# Mutating a minibinder against an archaeal MBL fold metallo-hydrolase

The target is an MBL fold metallo-hydrolase from Archaea.

Target sequence: MKLGNLEIEWLGHASFRIQAQGQVIYIDPFKITGTPKDATFVFITHPHYDHCSLEDLQKVVKEGTFVIMQADCQSKIARLPTKIKMLIASIGNKREVENVKYEAWPAYNTNKEFHPKFQQWLGYVIEIGGKRIYHSGDTDFIPEMAQLKSIDLALLPVSGTYVMTPEEAVQAAEKFKPKLAVPMHYGSIVGKDEDADKFIQLCLSKGIEAGKL

Starting binder: QKFYFEYSDDFSEKDLIHLEYQIDYFFRGRLGVRDSELMDEITDALFNDDDRKELFQEVKNIYYDYFQ

Co-folded model of the target and the binder:
């Protein structure tokens, strides 16, 4: 998909690839096809197997790749044979590395135990090419989302079992009003295409632009 | 549900991820483990067919000791 001068690709589940301004950015690479070894940046939200995969990271990283990660991911990422640059992100961080700006936001469950608030796991706002992209990580609808500003693209989970339901994800999108909402975290390990279709339908009914990648 | 204390030869990837989430919360949340290398070893054993049975016995023993 084109978003301004950005090329954005859904790689399945919660995995994304963003190309812009000389950067190749991956988020939570999992079940990657091939061995592109083209990443300039990788963002990792939390340590679960389906978001922090050492096997898939080896497919995308190269010498000098910046790997931004939640602290609980550090020991696994340190096992990479490739000489990458590790950067720990914590809730509230706002940083700039080269032409990539990012913010670390909380991601947690409110009615489930799989992503407890006390673990301080993350979503990210990534800003590049004049666009702000929010990847929520694995989360329910949380009060902190009301403070998200100027989001051009929101990537929100919709499968319900470990993350938001379609209805909850629409409530989140209503709160911070992204210019475009895209469902994720479905059609692989959990969730169905119907979950994404329902999310899109409900967003559109509320005047929020939405679509699948 | 308590199926992560019952070893099976036929766990799907979805089952293993669900088990990982529950075991991870048990160790980090209930037991207060902060050692990420230990958590990596536990996860590695869970996703390895050869190590999984022993892991389940060890986790089961720890679980019952904790919930005495």
């Amino acid at each position: 998909m084109k978003l301004g001068n950005l090329e954005i690709e859904w790689l399945g589940h919660a995995s994304f690839r963003i190309q812009a301004q000389g950067q190749v950015i991956y988020i939570d690479p999992f079940k990657i096809t091939g061995t592109p070894k083209d990443a300039t940046f990788v963002f990792i939200t939390h340590p679960h197997y389906d978001h922090c995969s050492l096997e898939d990271l080896q497919k995308v990283v190269k010498e000098g790749t910046f790997v931004i990660m939640q602290a609980d991911c550090q020991s696994k990422i340190a096992r990479l044979p490739t000489k990458i640059k590790m950067l720990i992100a914590s809730i509230g961080n706002k940083r700039e590395v080269e032409n990539v700006k990012y913010e670390a936001w909380p991601a947690y469950n409110t009615n489930k135990e799989f992503h407890p608030k006390f673990q301080q796991w993350l979503g990210y706002v990534i800003e590049i090419g004049g666009k702000r992209i929010y990847h929520s990580g694995d989360t329910d609808f949380i009060p902190e989302m009301a403070q998200l500003k100027s989001i051009d693209l929101a990537l929100l989970p919709v499968s319900g079992t470990y993350v938001m339901t379609p209805e909850e994800a629409v409530q989140a999108a209503e709160k911070f009003k992204p210019k475009l909402a895209v469902p994720m975290h479905y059609g692989s390990i959990v969730g169905k295409d119907e979950d994404a279709d329902k999310f899109i339908q409900l967003c559109l009914s509320k005047g929020i632009e939405a679509g699948k990648l | 549900q308590k199926f992560y204390f019952e070893y099976s030869d036929d766990f799907s990837e979805k089952d293993l991820i669900h088990l990982e989430y529950q075991i991870d919360y048990f160790f980090r949340g209930r037991l207060g483990v902060r050692d990420s290398e230990l958590m990596d070893e536990i996860t590695d054993a869970l996703f390895n067919d050869d190590d999984r049975k022993e892991l389940f016995q060890e986790v089961k023993n720890i679980y019952y000791d904790y919930f005495q």

Nothing was measured in a lab: every structure and outcome here is a computational prediction.

## Glu20Lys, Ser36Ala, Asp40Asn and Asp44Glu

In the starting binder, Glu20 lay against the target's His48 and Tyr49. Ser36 and Asp40 hydrogen-bonded to target Ser75, and Asp44 formed a salt bridge with target Arg79.

Once the four mutations were introduced, the predicted interaction weakened sharply. The candidate could not be placed reliably, and no single mutation could be blamed.

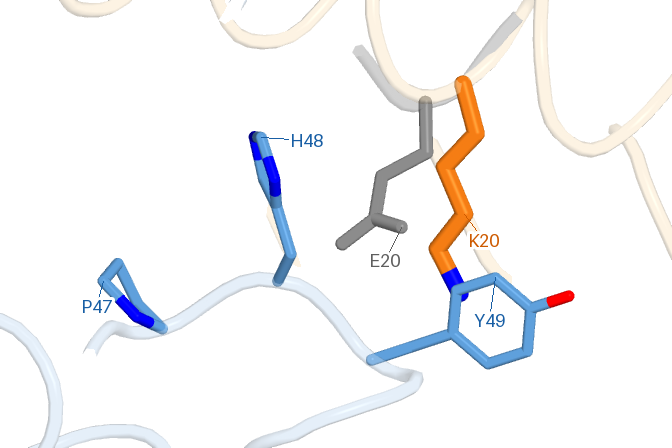
Glu20Lys near Pro47, His48 and Tyr49, with the old side chain gray, the new one orange and target residues blue. The close-ups each come from a single predicted structure, whose polar contacts are dashed; the text goes by what most predictions agree on, which may be fewer bonds.

## Tyr21Phe and Tyr25Ser

Tyr21 sat among the target's His48, Asp50, Phe114 and Tyr162, hydrogen-bonding to Asp50. Tyr25 covered target Glu113, Pro116 and Phe118.

Predicted binding stayed about level with the parent, the best design so far. Phe21 kept the packing without the hydrogen bond, and Ser25 bonded to the backbone of target Glu113. Position 21's ring may have mattered more than its hydroxyl.

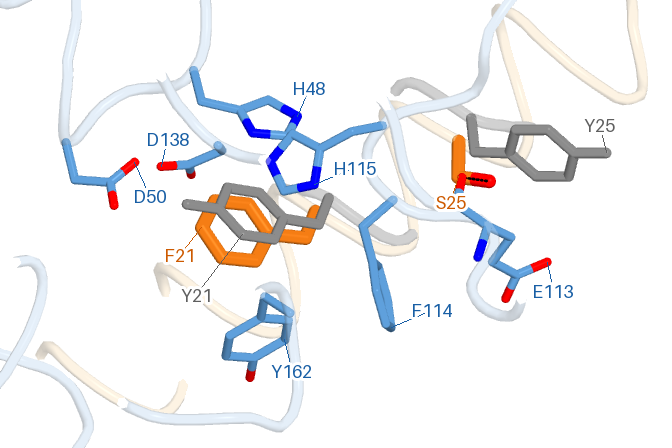
Tyr21Phe and Tyr25Ser with target His48, Asp50, Glu113, Phe114 and Tyr162.

## Glu13Tyr and Arg28Gln

Both original residues made salt bridges, Glu13 with target Lys31 and Arg28 with target Asp72.

The predicted effect on binding was unfavorable. Tyr13 rested against the target's Phe30, Lys31 and Tyr49, and Gln28 hydrogen-bonded to its Gln119. These neutral contacts apparently did not make up for the lost charge pairs.

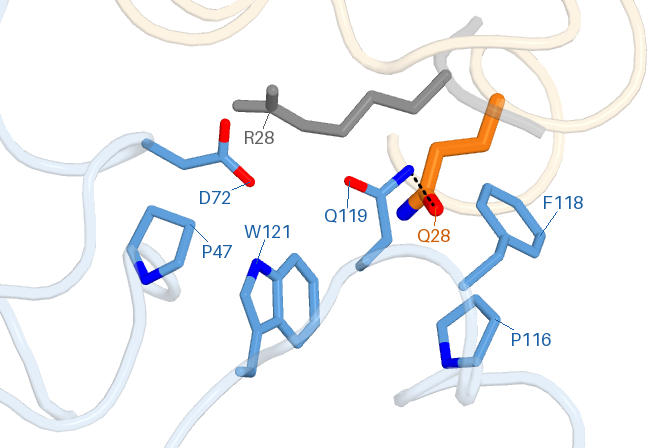
Arg28Gln with target Asp72, Gln119 and Trp121.

## Ile17Glu and Arg28Tyr

Ile17 nestled against the target's Tyr49, Asp50 and Ile189, while Arg28 paired with its Asp72.

The result was a large predicted loss relative to the parent, with no dependable bound structure. A carboxylate probably suited the largely hydrophobic patch beside target Asp50 poorly, though losing the arginine could also have contributed.

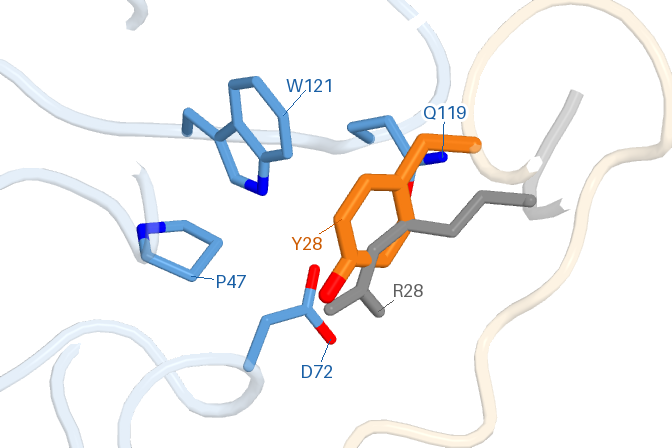
Arg28Tyr with target Pro47, Asp72, Gln119 and Trp121.

## Tyr21Arg and Asp24Pro

Tyr21 occupied the aromatic pocket around target Asp50, whereas Asp24 only grazed the target's His48 and Trp121.

With both mutations in place, the modelled interaction became much weaker, and the binder's position was uncertain. Arginine may have fitted the pocket badly, and a proline within the first helix could have disrupted its backbone hydrogen bonds.

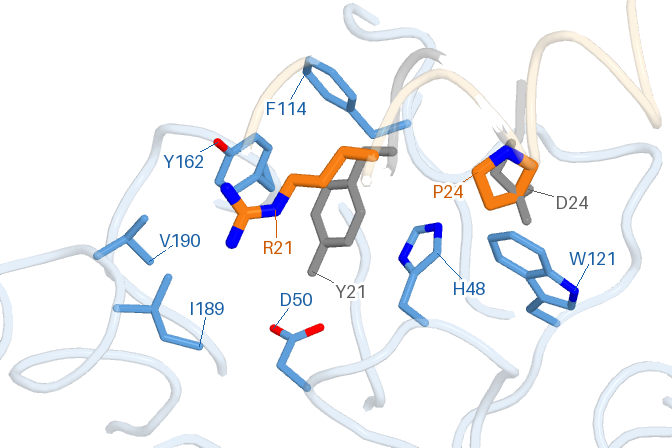
Tyr21Arg and Asp24Pro laid onto the parent's pose, near target His48, Asp50, Phe114 and Trp121.

## Glu20Asn and Phe47Leu

Glu20 hydrogen-bonded to the backbone of target Tyr49 but sat near the like-charged target Asp50. Phe47, on the second helix, also leaned on that tyrosine.

Predicted binding was roughly flat. Both new residues still touched target Tyr49. Asn20 gave up the hydrogen bond along with the repulsion, changes that may have offset each other.

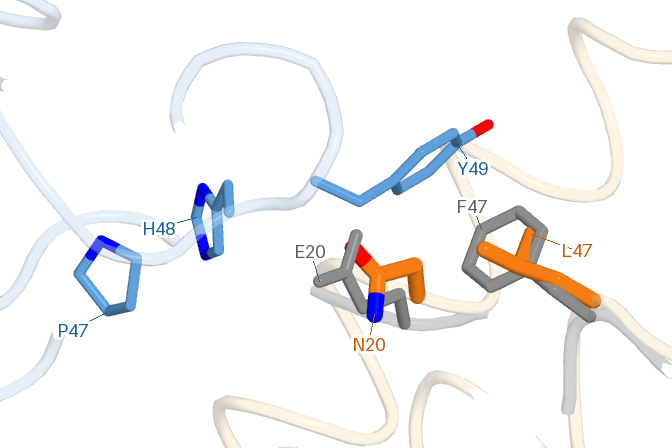
Glu20Asn and Phe47Leu with target Pro47, His48 and Tyr49.

## Glu37Lys and Asp44Asn

Glu37 hardly reached target Ser75, while Asp44 paired with target Arg79.

The computed verdict on binding was unfavorable. Lys37 found no stable partner, and Asn44 traded the salt bridge for a hydrogen bond to target Lys76. Removing a negative charge opposite these basic residues was the likelier cost.

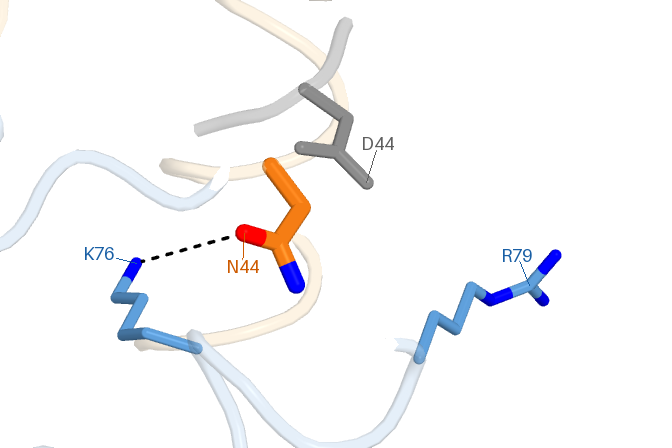
Asp44Asn with target Lys76 and Arg79.

## Asp24Ser and Tyr25Ala

Asp24 skimmed the target's His48 and Trp121, and Tyr25 spread over its Glu113, Pro116 and Phe118.

The outcome was a predicted gain in binding, making this candidate the new parent. Ser24 remained marginal, and Ala25 tucked against target Glu113 and Phe114. The binder's Tyr21 gained a hydrogen bond to target Asp138, and its His18 gained one to the backbone of target Ile189. Together, the smaller side chains may have let the helix settle better.

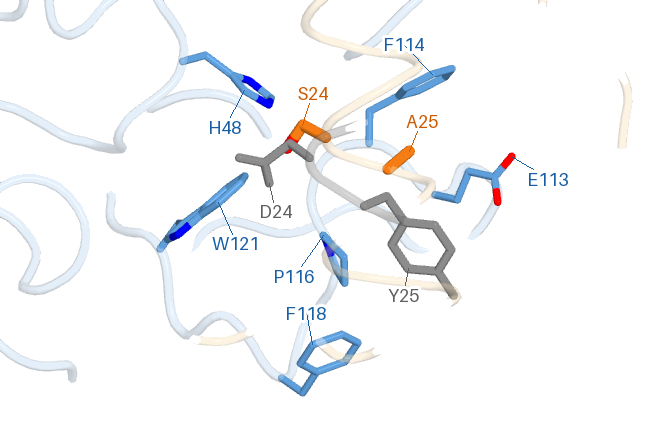
Asp24Ser and Tyr25Ala with target His48, Glu113, Phe114 and Trp121.

## Lys14Ala and Gly29Val

Lys14 rested on target Ile189, and Gly29 scarcely met target Phe118.

Once these mutations were introduced, the predicted interaction strengthened, and both were carried forward. Ala14 kept its contact, while Val29 reached the target's Glu113, Pro116 and Phe118, the surface binder Tyr25 once covered. Filling it plausibly helped, though alanine's preference for helices may have contributed too.

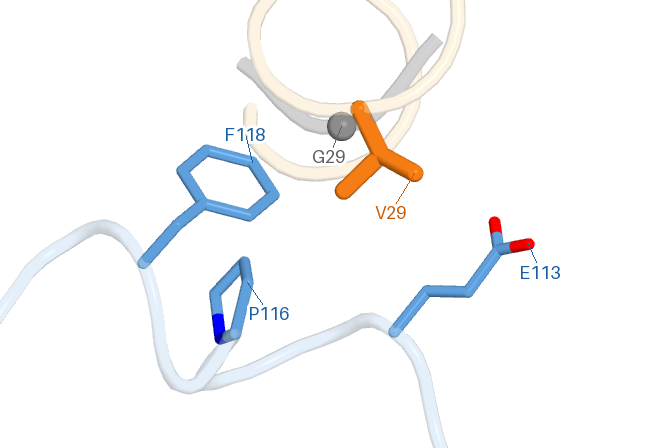
Gly29Val with target Glu113, Pro116 and Phe118.

## Tyr21Lys and Phe47Met

Tyr21 now hydrogen-bonded to the target's Asp50 and Asp138 and also touched its His115. Phe47 lay against target Tyr49.

Predicted binding fell far below the parent's. Met47 kept its contact, and Lys21 formed a salt bridge with target Asp50 but lost target His115 and Asp138. A charge pair seemed a poor substitute for a ring filling this pocket.

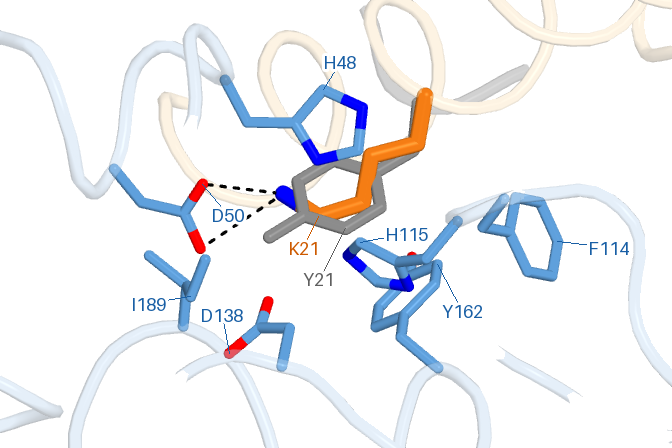
Tyr21Lys with target His48, Asp50, Phe114, His115, Asp138 and Tyr162.

## Gln1Met and Phe3Tyr

Neither Gln1 nor Phe3, in the binder's N-terminal loop, had a lasting target contact.

The predicted effect on binding was about neutral, so neither mutation was kept. Met1 lay against target Glu113 and Phe114, and Tyr3 hydrogen-bonded to that glutamate. These added contacts brought no clear benefit.

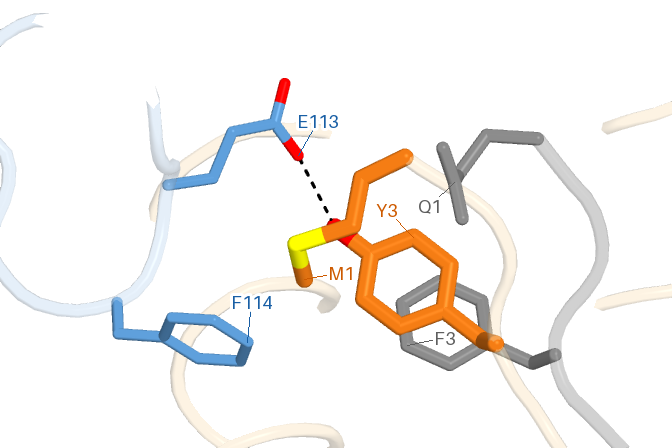
Gln1Met and Phe3Tyr near target Glu113 and Phe114, with the old binder laid onto the new pose.

## Arg28Gln and Arg30Glu

Arg28 formed a salt bridge with target Asp72 and touched target Trp121. Arg30 paired with target Glu113.

The result was a predicted loss of binding. Gln28 again hydrogen-bonded to target Gln119, while Glu30 put a negative charge beside target Glu113. Lost attraction and added repulsion probably both played a part.

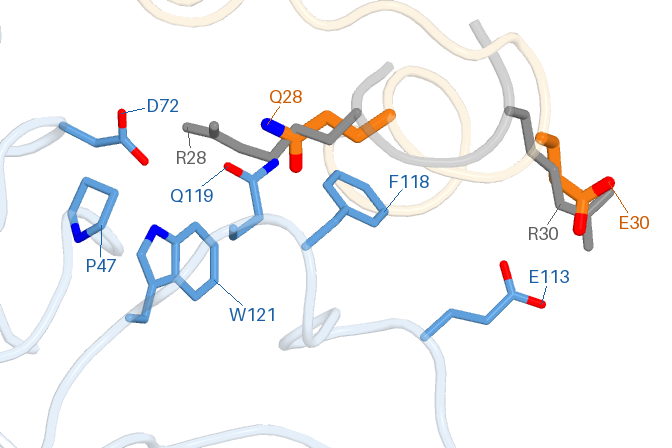
Arg28Gln and Arg30Glu with target Asp72, Glu113, Gln119 and Trp121.

## Arg34Leu and Asp40Trp

Arg34, in the loop between the helices, touched target Phe118. Asp40 hydrogen-bonded to target Ser75 and the backbone of target Lys76.

With these substitutions, the modelled interaction weakened. Leu34 kept its contact, and Trp40 spread across the target's Ser75, Lys76 and Arg79, bonding to the serine's backbone. This polar, basic patch may have preferred a small acid to a bulky ring.

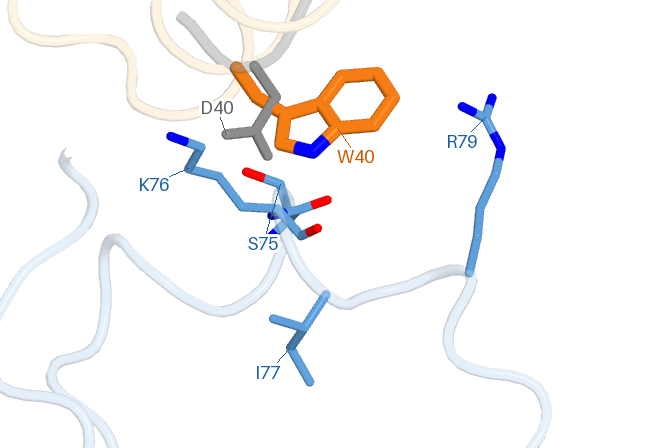
Asp40Trp with target Ser75, Lys76, Ile77 and Arg79.

## Gln1Met, Tyr4Asn, Leu19His and Val33Ile

None of the four original residues touched the target consistently.

Predicted binding rose, and this candidate became the parent. Only Met1 reached the target, lying against its Glu113 and Phe114 and bonding to the glutamate through its own backbone. Because Gln1Met had brought no gain alongside Phe3Tyr, the contacts did not fully explain this result.

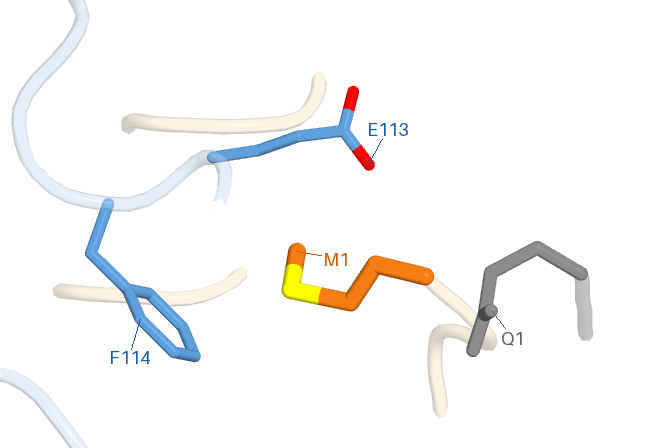
Gln1Met near target Glu113 and Phe114, with the old binder laid onto the new pose.

## Phe3Tyr, Glu13Tyr, Ile17Ala and Asp44Glu

Phe3 brushed target Glu113, and Ile17 sat against the target's Tyr49, Asp50 and Ile189. Glu13 and Asp44 paired with target Lys31 and Arg79, respectively.

The predicted effect on binding was strongly unfavorable. Tyr3 had no stable contact, and Glu44 preserved its salt bridge. Tyr13 replaced its charge pair with packing, while Ala17 retained only target Ile189. These last two changes were the likeliest causes.

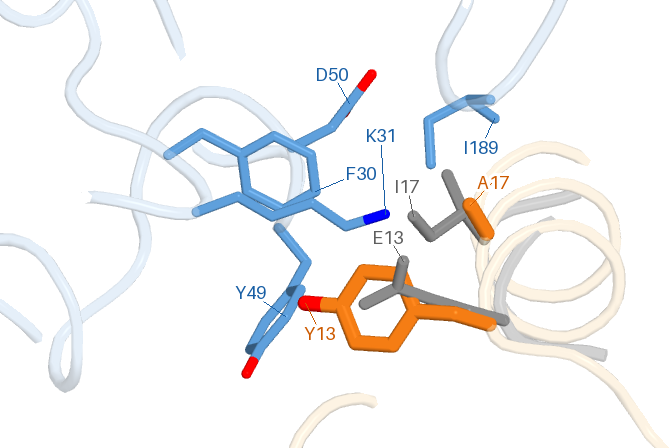
Glu13Tyr and Ile17Ala with target Phe30, Lys31, Tyr49, Asp50 and Ile189.

## Ile17Val, Tyr21His, Arg30Gln and Arg34Leu

Ile17 and Tyr21 flanked target Asp50, Arg30 paired with target Glu113, and Arg34 rested on target Phe118 and Gln119.

The outcome was a predicted loss relative to the parent. Val17 no longer reached target Asp50, and His21 hydrogen-bonded to target His48 instead of the aspartates. Gln30 and Leu34 made only glancing contact. The cost may have been spread over several positions.

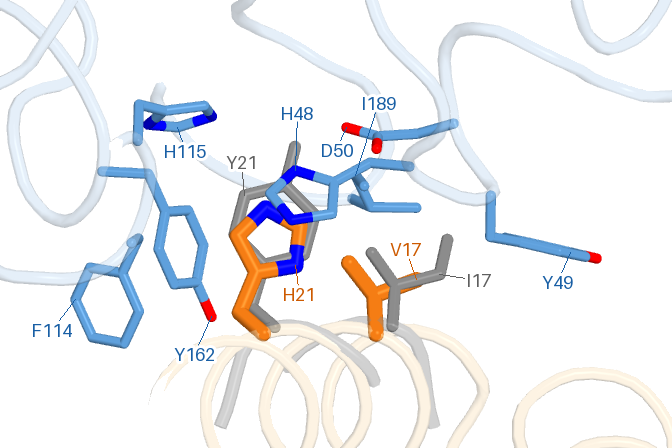
Ile17Val and Tyr21His with target His48, Tyr49, Asp50, Phe114 and Ile189.

## Arg30His and Glu37Lys

Arg30 formed a salt bridge with target Glu113, and Glu37 lay at the fringe of target Ser75.

Once both were mutated, the predicted interaction persisted almost unaltered, and the parent stayed. His30 hydrogen-bonded to target Glu113, suggesting that the salt bridge was replaceable. Lys37 remained peripheral, which pointed to Asp44Asn as the cause of their earlier joint loss.

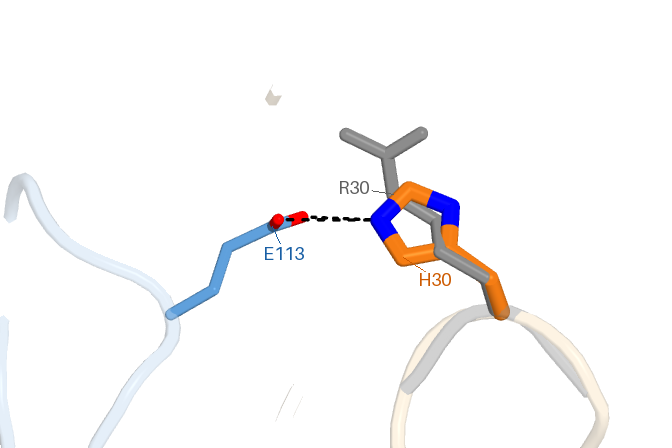
Arg30His with target Glu113.

## What the predictions favor

The best design came from the candidate that added Gln1Met, Tyr4Asn, Leu19His and Val33Ile to the inherited Asp24Ser, Tyr25Ala, Lys14Ala and Gly29Val. Its interface was modelled with confidence, and its predicted binding was far better than the starting design's.

Final binder: MKFNFEYSDDFSEADLIHHEYQISAFFRVRLGIRDSELMDEITDALFNDDDRKELFQEVKNIYYDYFQ

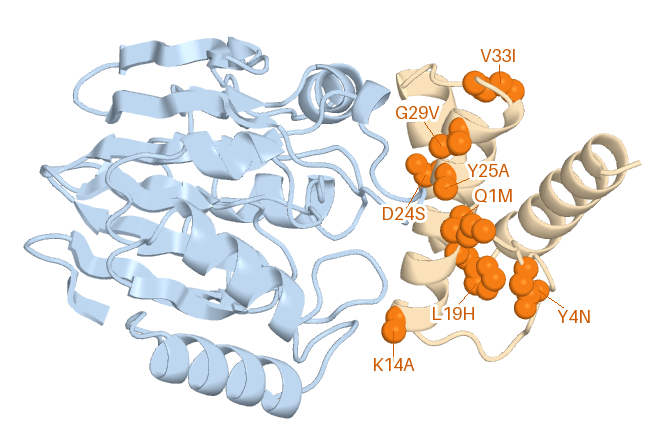
The final complex, with the target pale blue, the binder pale orange and side chains that differ from the start as orange spheres.

Mutations always came in groups, so preferences at single positions are inferences. The predictions favor a first helix anchored by Ile17 against the target's Tyr49 and Ile189, and by tyrosine, or possibly phenylalanine, at binder position 21 among the target's His48, Asp50, Phe114 and Tyr162. Small residues at binder positions 14, 24 and 25 suit this face, with Val29 covering target Pro116 and Phe118.

Around that core, they favor complementary charges: binder Glu13 opposite target Lys31, binder Arg28 opposite target Asp72, and binder Asp40 and Asp44 facing the target's Ser75, Lys76 and Arg79. Binder position 30 accepts arginine or histidine beside target Glu113, and position 47 accepts phenylalanine or leucine against target Tyr49.

On the binder, the changes to avoid are shrinking or charging position 17, a basic residue at 21, proline at 24, an acid at 30, a bulky ring at 40, and removing the charges at 13, 28 or 44.